# Nanobody mutations against a bacterial sigma-70 ECF-like domain

The target was a bacterial RNA polymerase sigma-70 ECF-like HTH domain-containing protein.

Target sequence: MDIGNRKHLFTTAAKLMRQVLVDRARAQTRDKRGGGQWQRVDLVEALGLPIEQDVELLDLDRALAELGELDERMATMVELRYFVGLEVGEVASLMEIDERTVYRDWAMARAWLKQRLA

Starting nanobody, numbered sequentially: QVQLQESGGGLVQAGGSLRLSCAASGTINNILLMGWYRQAPGKEREFVATIVLGVVPIYADSVKGRFTISRDNAKNTVYLQMNSLKPEDTAVYYCAVILRSGNLDPYWGQGTQVTVSS

Modelled complex:
């Protein structure tokens, strides 16, 4: 493995961050110590969801698993954008595709997720 | 410009421990990845460990359970604690940094020698 296999490193990091945040959310829900509020702010910023909608991280996790079954590339791109915070140009560079393809896939993924989480 | 200052290498008996440090300075904005690679004589440089966003550690299988990576975000410094060292860990260890820059190309340190005697 070399540094040029950055796609593997960053996609692994996104998955691990997702797992850490999901585990934290489940622990907070079980303990009732204040689950979900920071997740809603993060989702609004990352996904462009309306601030009035309550989007729980656990609901997003379920929706992403479903998206991954339908389109693995789109699910990976959402994970990179949301859990690592990569910008369009960075995703394009990492995945070796042009930015127009990333914008298109991102728009499709957001539309799918918005419908699924509404 | 980014400068990477590595330290902590040396000679150690098998079973021993060393701690490597790498401080990043210069024109630094958001660091996405800091990590360690190594190169033994006659071999290609290989991945050892990285910490993504200062939060997500990822390890090569050959070092899991023996090495621990950590980062001091305030100092832009990454550490590699190497325990239970083996002769096959002998290599020049290189610090690598990826900044948020759109193309994700790494900056490399000059390396520090680690020698593990049997």
């Amino acid at each position: 493995m070399d540094i040029g296999n950055r796609k593997h490193l960053f996609t692994t990091a996104a998955k691990l961050m997702r797992q850490v945040l999901v585990d934290r959310a489940r622990a907070q829900t079980r303990d009732k110590r204040g689950g979900g509020q920071w997740q809603r702010v993060d989702l609004v910023e990352a996904l462009g969801l309306p601030i009035e909608q309550d989007v729980e991280l656990l609901d997003l996790d379920r929706a992403l698993a479903e998206l991954g079954e339908l389109d693995e590339r789109m699910a990976t791109m959402v994970e990179l954008r949301y859990f690592v915070g990569l910008e369009v140009g960075e995703v394009a560079s990492l995945m070796e595709i042009d930015e127009r393809t990333v914008y298109r896939d991102w728009a499709m993924a957001r539309a799918w997720l918005k419908q699924r989480l509404a | 410009q980014v400068q990477l200052q590595e330290s902590g290498g040396g000679l150690v008996q098998a079973g021993g421990s060393l701690r490597l440090s790498c401080a990043a300075s210069g024109t630094i904005n958001n660091i996405l990845l800091m990590g360690w690679y190594r190169q033994a004589p006659g071999k290609e440089r290989e991945f050892v460990a990285t910490i993504v966003l200062g939060v997500v550690p990822i390890y090569a299988d050959s070092v899991k359970g023996r090495f621990t990576i950590s980062r001091d975000n305030a100092k832009n410094t990454v550490y590699l604690q190497m325990n239970s060292l083996k002769p096959e860990d002998t290599a020049v260890y290189y610090c690598a940094v990826i900044l948020r820059s759109g193309n994700l190309d790494p900056y490399w340190g000059q390396g520090t020698q680690v020698t593990v005697s049997s």

All structures and binding effects reported here were computed, not measured.

## CDR1 and the target's Phe10

Step 1 made Leu33→Phe in CDR1 and Asn103→Ser in CDR3. Leu33 had rested on target Phe10, and the Asn103 backbone had hydrogen-bonded to target Arg6 and Ser93. The variant gave a predicted loss of affinity against the starting design, which remained the running best. Phe33 lay on target Leu9 instead, Ser103 kept only the Ser93 bond, and CDR2 lost some contact with the target. Either mutation could have been responsible.

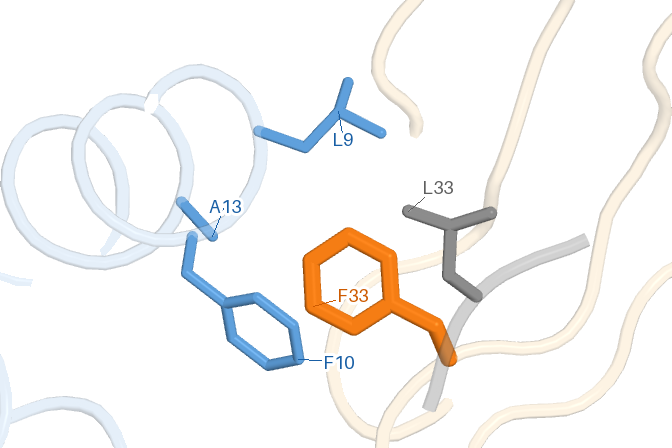
Leu33→Phe beside target Leu9, Phe10 and Ala13, with the old side chain gray, the new one orange and target residues blue. The close-ups each come from a single predicted structure, whose polar contacts are dashed; the description keeps to bonds found in a majority of the models.

Step 2 made Leu32→Arg and Val52→Ala, whose original side chains had packed against target Phe10 and Ala13, respectively. The computed verdict was strongly detrimental. No reliable binding pose emerged. Adding a charge beside an aromatic ring while shrinking a nonpolar contact plausibly undermined the packing.

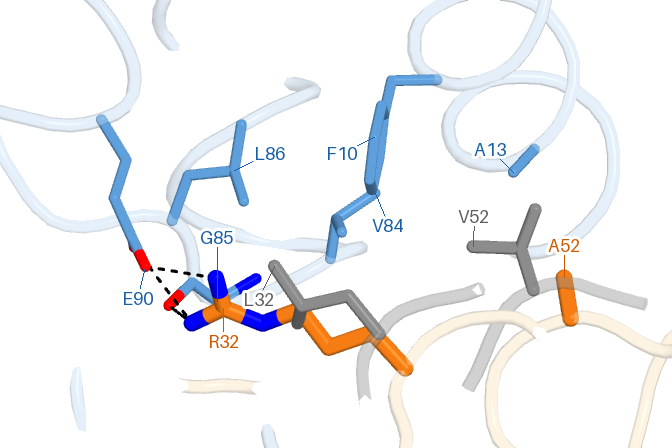
Leu32→Arg and Val52→Ala with target Phe10, Ala13, Val84 and Glu90.

Step 3 combined Leu33→Phe, Pro57→Thr and Ser101→Gly. Leu33 had touched target Phe10, while Pro57 and Ser101 had only grazed target Leu16 and Glu90. The predicted effect on binding was favorable, and all three mutations entered the running best. Phe33 now spanned target Leu9 and Phe10, and Thr57 stayed peripheral. The backbones of binder Gly101, Gly102 and Asn103 bonded to target Glu90, while binder Arg100 traded its salt bridges with Glu87 and Glu90 for a bond to the target's Leu47 backbone. Glycine may have let CDR3 curl around the Glu90 carboxylate, though no mutation was isolated.

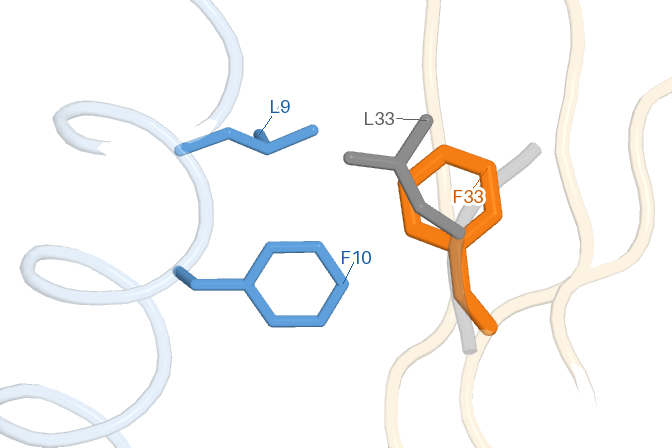
Leu33→Phe against target Leu9 and Phe10.

## The CDR3 and CDR2 contacts

Step 4 made Asn103→His, Leu104→Arg and Pro106→Trp. The Asn103 backbone had bonded to target Glu90, and Pro106 had skimmed target Arg6. Leu104 had sat among target Phe10, Leu86, Glu90 and Leu94, with its backbone bonded to Arg6. Predicted affinity fell sharply, and the complex could not be modelled with confidence. Arginine probably fitted poorly in a largely nonpolar pocket next to another arginine.

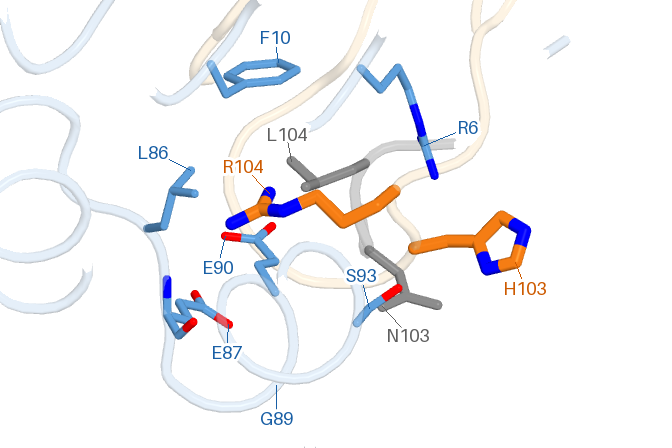
Leu104→Arg and Asn103→His laid onto the earlier pose, near target Arg6, Phe10, Glu90 and Ser93.

Step 5 made Val56→Pro and Ile98→Asn. Val56 had packed against target Leu16 and Met17, and Ile98 against target Phe10. The modelled verdict was heavily detrimental. Pro56 touched Leu16 and Val20, Asn98 hardly reached Phe10, and binder Leu53, Val55 and Ile58 each lost a contact. Proline may have distorted CDR2, while the short, polar asparagine offered the ring little cover.

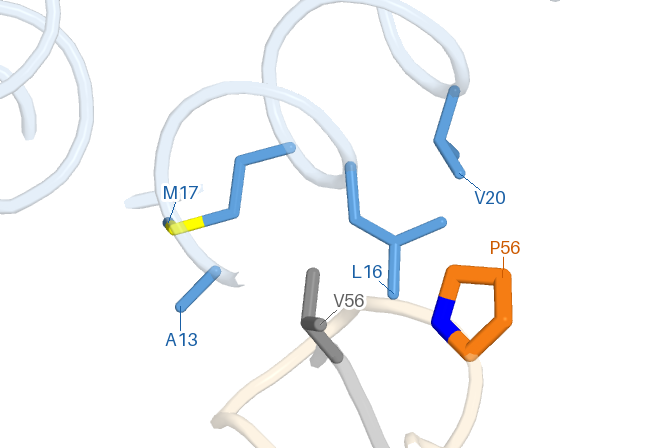
Val56→Pro with target Ala13, Leu16, Met17 and Val20.

Step 6 made Phe33→Glu, Leu53→Asn and Asn103→Ser. On the target, Phe33 had covered Leu9 and Phe10, Leu53 had touched Met17 and Val84, and the Asn103 backbone had bonded to Glu90. The effect on binding was predicted to be unfavorable. Glu33 formed a salt bridge with target Arg6, Asn53 bonded to the Val84 backbone, and Ser103 only brushed Ser93. The new polar links apparently did not repay the lost packing.

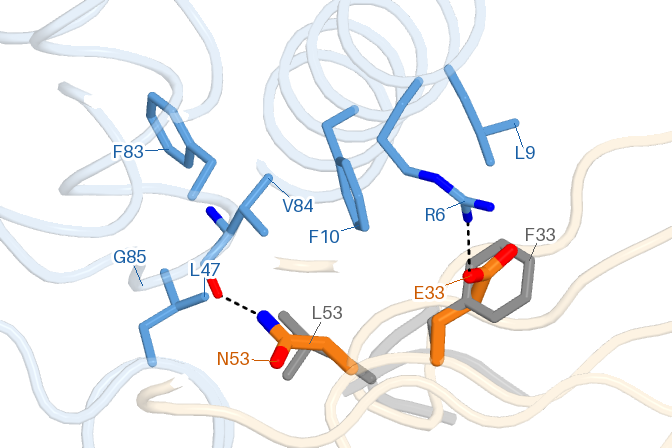
Leu53→Asn and Phe33→Glu with target Arg6, Leu9, Phe10 and Val84.

Step 7 made Val55→Leu, Ile98→Gln and Pro106→Tyr. Val55 had contacted target Met17 and Leu47, Ile98 had lain on Phe10, and Pro106 had been at the fringe of Arg6. Predicted affinity was near parity, so the running best was kept. Leu55 exchanged target Leu47 for Val20, and Tyr106 grazed Leu9. Gln98 still packed on Phe10, suggesting that a polar side chain could serve there if long enough.

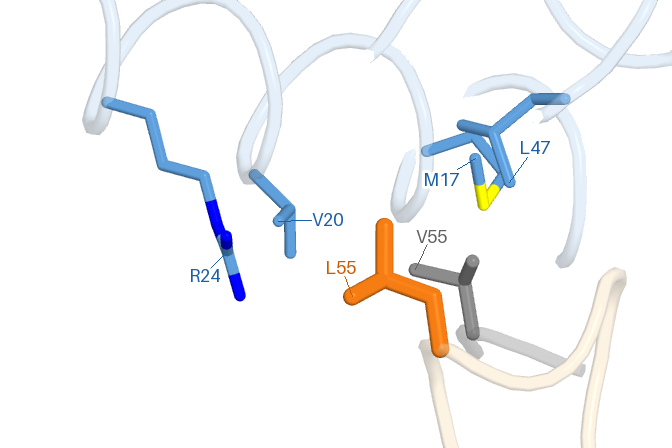
Val55→Leu among target Met17, Val20, Arg24 and Leu47.

Step 8 made Phe33→Leu, Leu53→Asn and Leu99→Val. Phe33 had bridged target Leu9 and Phe10, Leu53 had bridged Met17 and Val84, and Leu99 had no lasting partner. The computed verdict was detrimental. Leu33 reached only Phe10, Asn53 replaced packing with a bond to the target's Val84 backbone, and Val99 stayed unengaged. Binder Arg100 recovered its salt bridges, but Gly102 and Asn103 released target Glu90. Thinner nonpolar coverage was a likely cost.

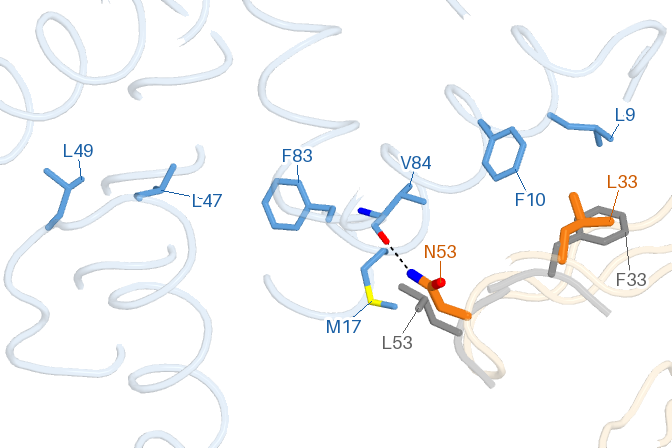
Leu53→Asn and Phe33→Leu with target Leu9, Phe10, Met17 and Val84.

## CDR3 beside the target's Arg6 and Glu90

Step 9 made Gly101→Met and Pro106→Ala. The Gly101 backbone had bonded to target Glu90, and Pro106 had lightly touched Arg6. The predicted effect on binding was very unfavorable. The nanobody shifted, Met101 found no stable partner, and Ala106 met target Phe10 as binder Leu32 and Phe33 left it. A bulky residue at 101 may have disrupted the turn around Glu90.

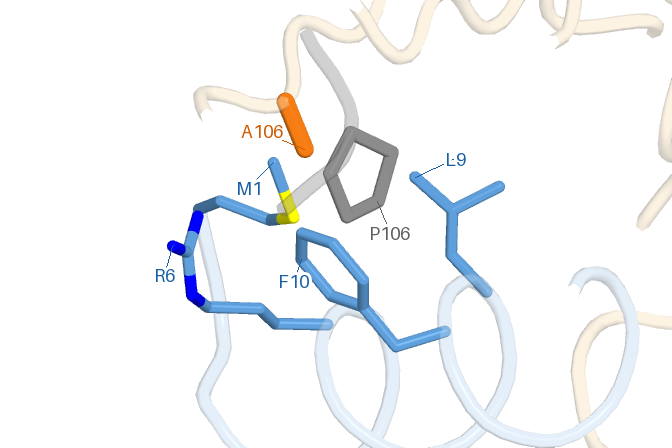
Pro106→Ala near target Met1, Arg6, Leu9 and Phe10, with the old binder laid onto the new pose.

Step 10 made Leu104→Asp and Pro106→Lys. Leu104 had filled the pocket of target Phe10, Leu86, Glu90 and Leu94, while Pro106 had just reached Arg6. The variant showed a large predicted loss of affinity, with no dependable pose. Aspartate would have removed hydrophobic bulk and put a negative charge next to Glu90, the likelier problem of the two.

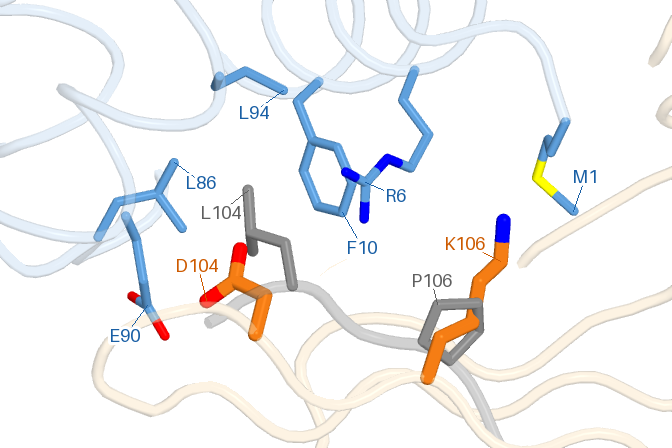
Leu104→Asp and Pro106→Lys laid onto the earlier pose, with target Arg6, Phe10, Glu90 and Leu94.

Step 11 made Leu32→Tyr, Asn103→Ser and Leu104→Tyr. Leu32 had touched target Phe10, Asn103 had bonded to Glu90, and Leu104 had occupied the pocket between them. The modelled verdict was strongly detrimental. Both tyrosines packed widely and hydrogen-bonded to target Glu90, Tyr104 through the target's backbone. However, Ser103 disengaged, binder Gly102 let go of Glu90, and the backbone bond from 104 to target Arg6 vanished. The rings may have crowded CDR3 out of position, so extra contacts did not mean a better fit.

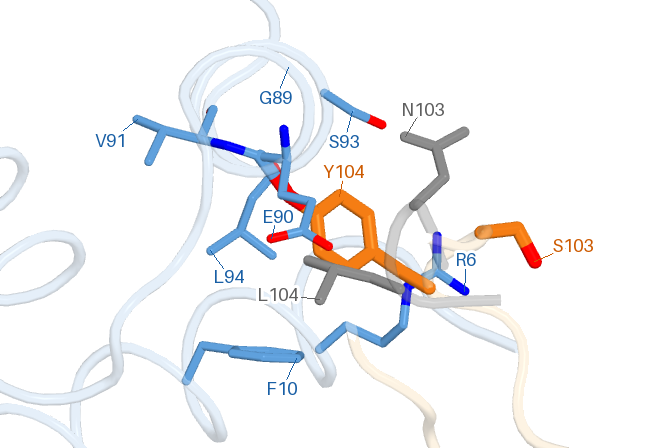
Leu104→Tyr and Asn103→Ser with target Arg6, Phe10, Glu90, Ser93 and Leu94.

## Side chains facing the target's helices

Step 12 made Leu53→Phe and Val56→Ile. Both positions had contacted target Met17, with Leu53 also on Val84 and Val56 on Leu16. The effect on binding was computed to be very unfavorable. The larger residues kept those partners and Ile56 added target Val20, but binder Val55 lost Met17 and Leu47, and Ile58 lost Leu9. The added bulk probably pried neighboring CDR2 residues off the target.

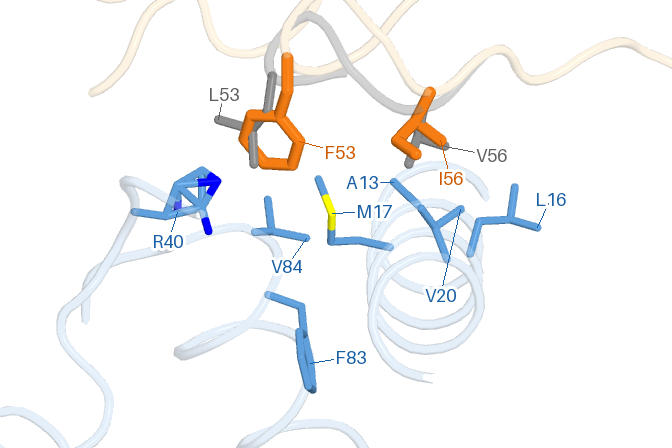
Leu53→Phe and Val56→Ile with target Leu16, Met17, Val20 and Val84.

Step 13 made Leu53→Arg, Ile58→Val and Leu104→Gln. Leu53 had touched target Met17 and Val84, Ile58 had lain along Leu9, Thr12, Ala13 and Leu16, and Leu104 had sat in the Phe10 pocket. Predicted affinity declined. Arg53 kept its packing and bonded to the target's Leu47 backbone, but Val58 lost Thr12 and Leu16. Gln104 stayed in the pocket without the backbone bond to Arg6. A shorter residue at 58 and a buried amide at 104 were both plausible costs.

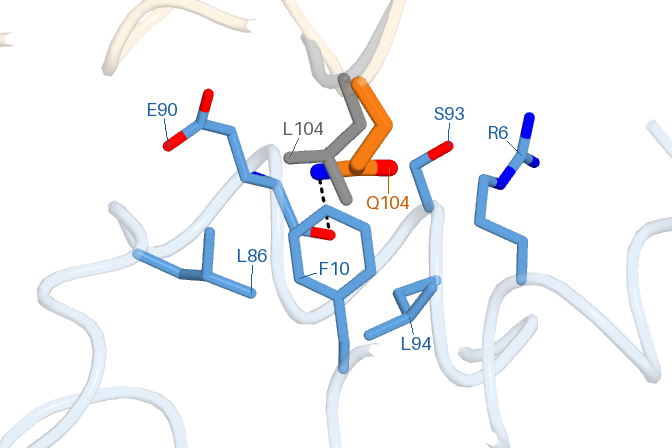
Leu104→Gln among target Arg6, Phe10, Leu86, Glu90 and Leu94.

Step 14 made Leu32→Ile and Leu104→Ile. Both leucines had touched target Phe10, and Leu104 had also packed on Leu86, Glu90 and Leu94. The computed verdict was beneficial, and this variant became the running best. Ile32 moved to target Val84. Ile104 kept the backbone bond to Arg6 and exchanged Leu86 for packing on Arg6 and Ser93. Binder Phe33, Val52 and Val55 gained target Ala13, Met17 and Val20, respectively. Different branching at the same size seemed to seat the whole nanobody more snugly, though credit could not be divided.

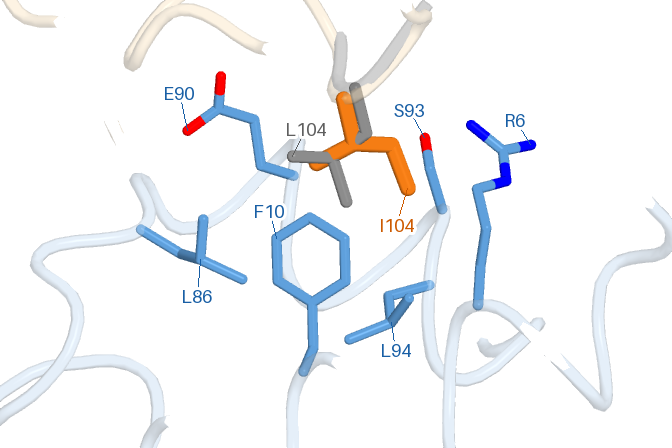
Leu104→Ile among target Arg6, Phe10, Glu90, Ser93 and Leu94.

Step 15 made Ile58→Val and Gly101→Asp. Ile58 had stretched from target Leu9 to Leu16, and the Gly101 backbone had bonded to Glu90. The predicted effect on binding was strongly unfavorable. Val58 lost Leu9 and Thr12, Asp101 scarcely met Glu90, and binder Asn103 lost its bond there too. Repulsion between the carboxylates probably compounded the reduced packing.

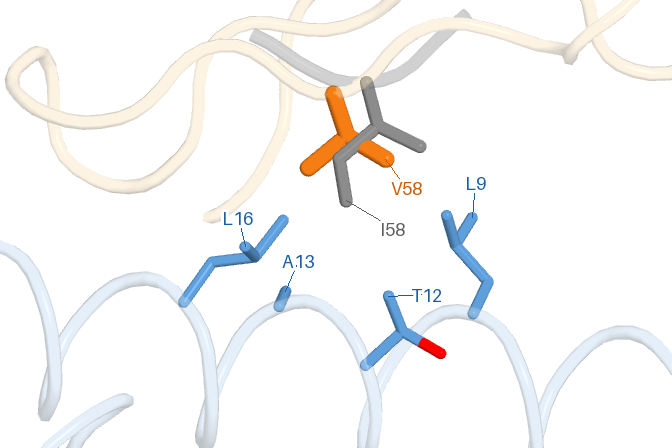
Ile58→Val with target Leu9, Thr12, Ala13 and Leu16.

## Position 33 and the surrounding loops

Step 16 made Ile32→Leu, Phe33→Leu and Leu53→Gly. On the target, Ile32 had touched Val84, Phe33 had covered Leu9, Phe10 and Ala13, and Leu53 had joined Met17 to Val84. Predicted affinity dropped steeply. The pose shifted, with Leu32 on target Leu86, Leu33 on Phe10 alone and Gly53 making no steady contact. Removing so much nonpolar surface likely loosened the interface.

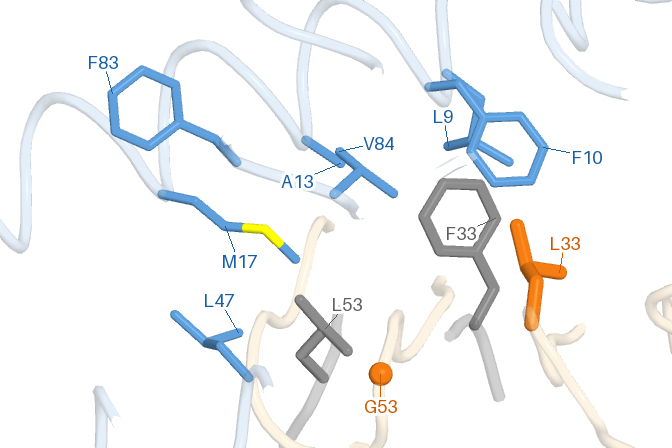
Phe33→Leu and Leu53→Gly with target Leu9, Phe10, Ala13, Met17 and Val84.

Step 17 made Phe33→Tyr and Gly102→Ala. Phe33 had nestled against target Leu9, Phe10 and Ala13, and the Gly102 backbone had bonded to Glu90. The modelled verdict was severely detrimental, and no trustworthy pose was found. The hydroxyl may have lacked room or a partner, or the methyl group may have strained the CDR3 turn, but there were no contacts to tell which.

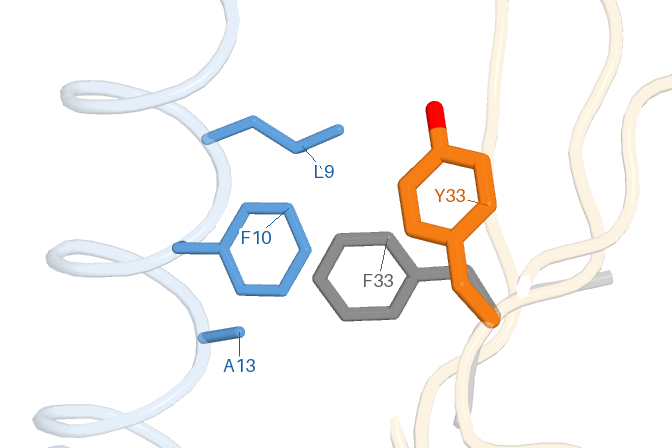
Phe33→Tyr laid onto the earlier pose, beside target Leu9, Phe10 and Ala13.

Step 18 made Phe33→Leu, Leu53→Asn and Ile104→Leu. Phe33 had covered target Leu9, Phe10 and Ala13, Leu53 had touched Met17 and Val84, and Ile104 had packed between Arg6 and Leu94. The predicted effect on binding was unfavorable. Leu33 retained only Phe10, and Leu104 lost its packing on Arg6 and Ser93. Asn53 still touched Met17 and bonded to the target's Phe83 and Val84 backbones, which again seemed not to offset the lost packing.

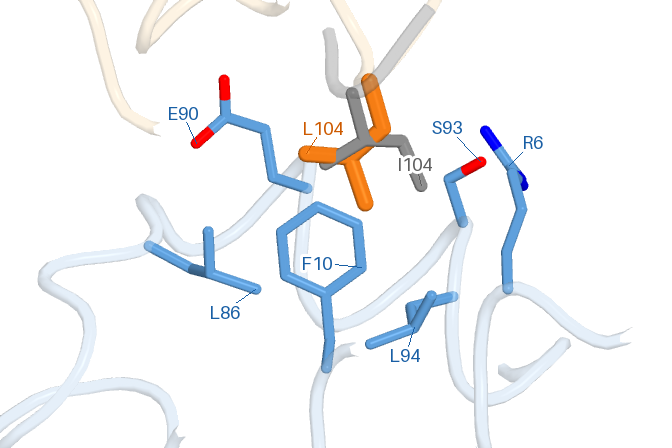
Ile104→Leu among target Arg6, Phe10, Glu90, Ser93 and Leu94.

## The whole interface

The best design came from step 14 and carried Leu32→Ile, Leu33→Phe, Pro57→Thr, Ser101→Gly and Leu104→Ile. It was predicted to bind far better than the start, with a confidently modelled interface.

Final nanobody: QVQLQESGGGLVQAGGSLRLSCAASGTINNIIFMGWYRQAPGKEREFVATIVLGVVTIYADSVKGRFTISRDNAKNTVYLQMNSLKPEDTAVYYCAVILRGGNIDPYWGQGTQVTVSS

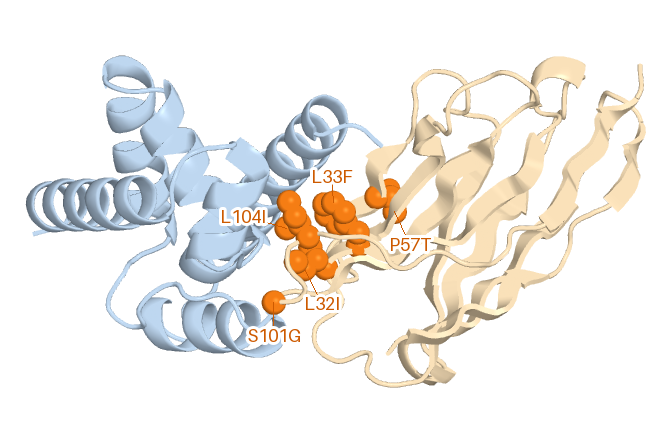
The final complex, with the target pale blue, the binder pale orange and side chains that differ from the start as orange spheres.

The predictions favored closely fitted nonpolar side chains along the target's helical face from Leu9 to Val20. Binder Phe33 covered Leu9, Phe10 and Ala13, helped by Phe47 and Ile98, while Val52, Val55, Val56 and the full length of Ile58 continued along the helix. Binder Ile32 and Leu53 covered target Val84, and Ile104 suited the pocket formed by Arg6, Phe10, Glu90, Ser93 and Leu94.

For the polar contacts, they favored glycines at binder 101 and 102, followed by Asn103, presenting their backbone to target Glu90. Binder Arg100 bonded to the target backbone at Gly48, Val84 and Gly85, and Asp105 paired with target Arg6.

The predictions disfavored variants with charged, polar or aromatic residues at binder 104, bulk or acid at 101, a shortened side chain at 58, or replacements for Phe33 and Leu53. Since mutations always came in groups, these single-position preferences remained inferences. Overall, the predictions favored preserving nonpolar fit over trading it for extra hydrogen bonds or salt bridges.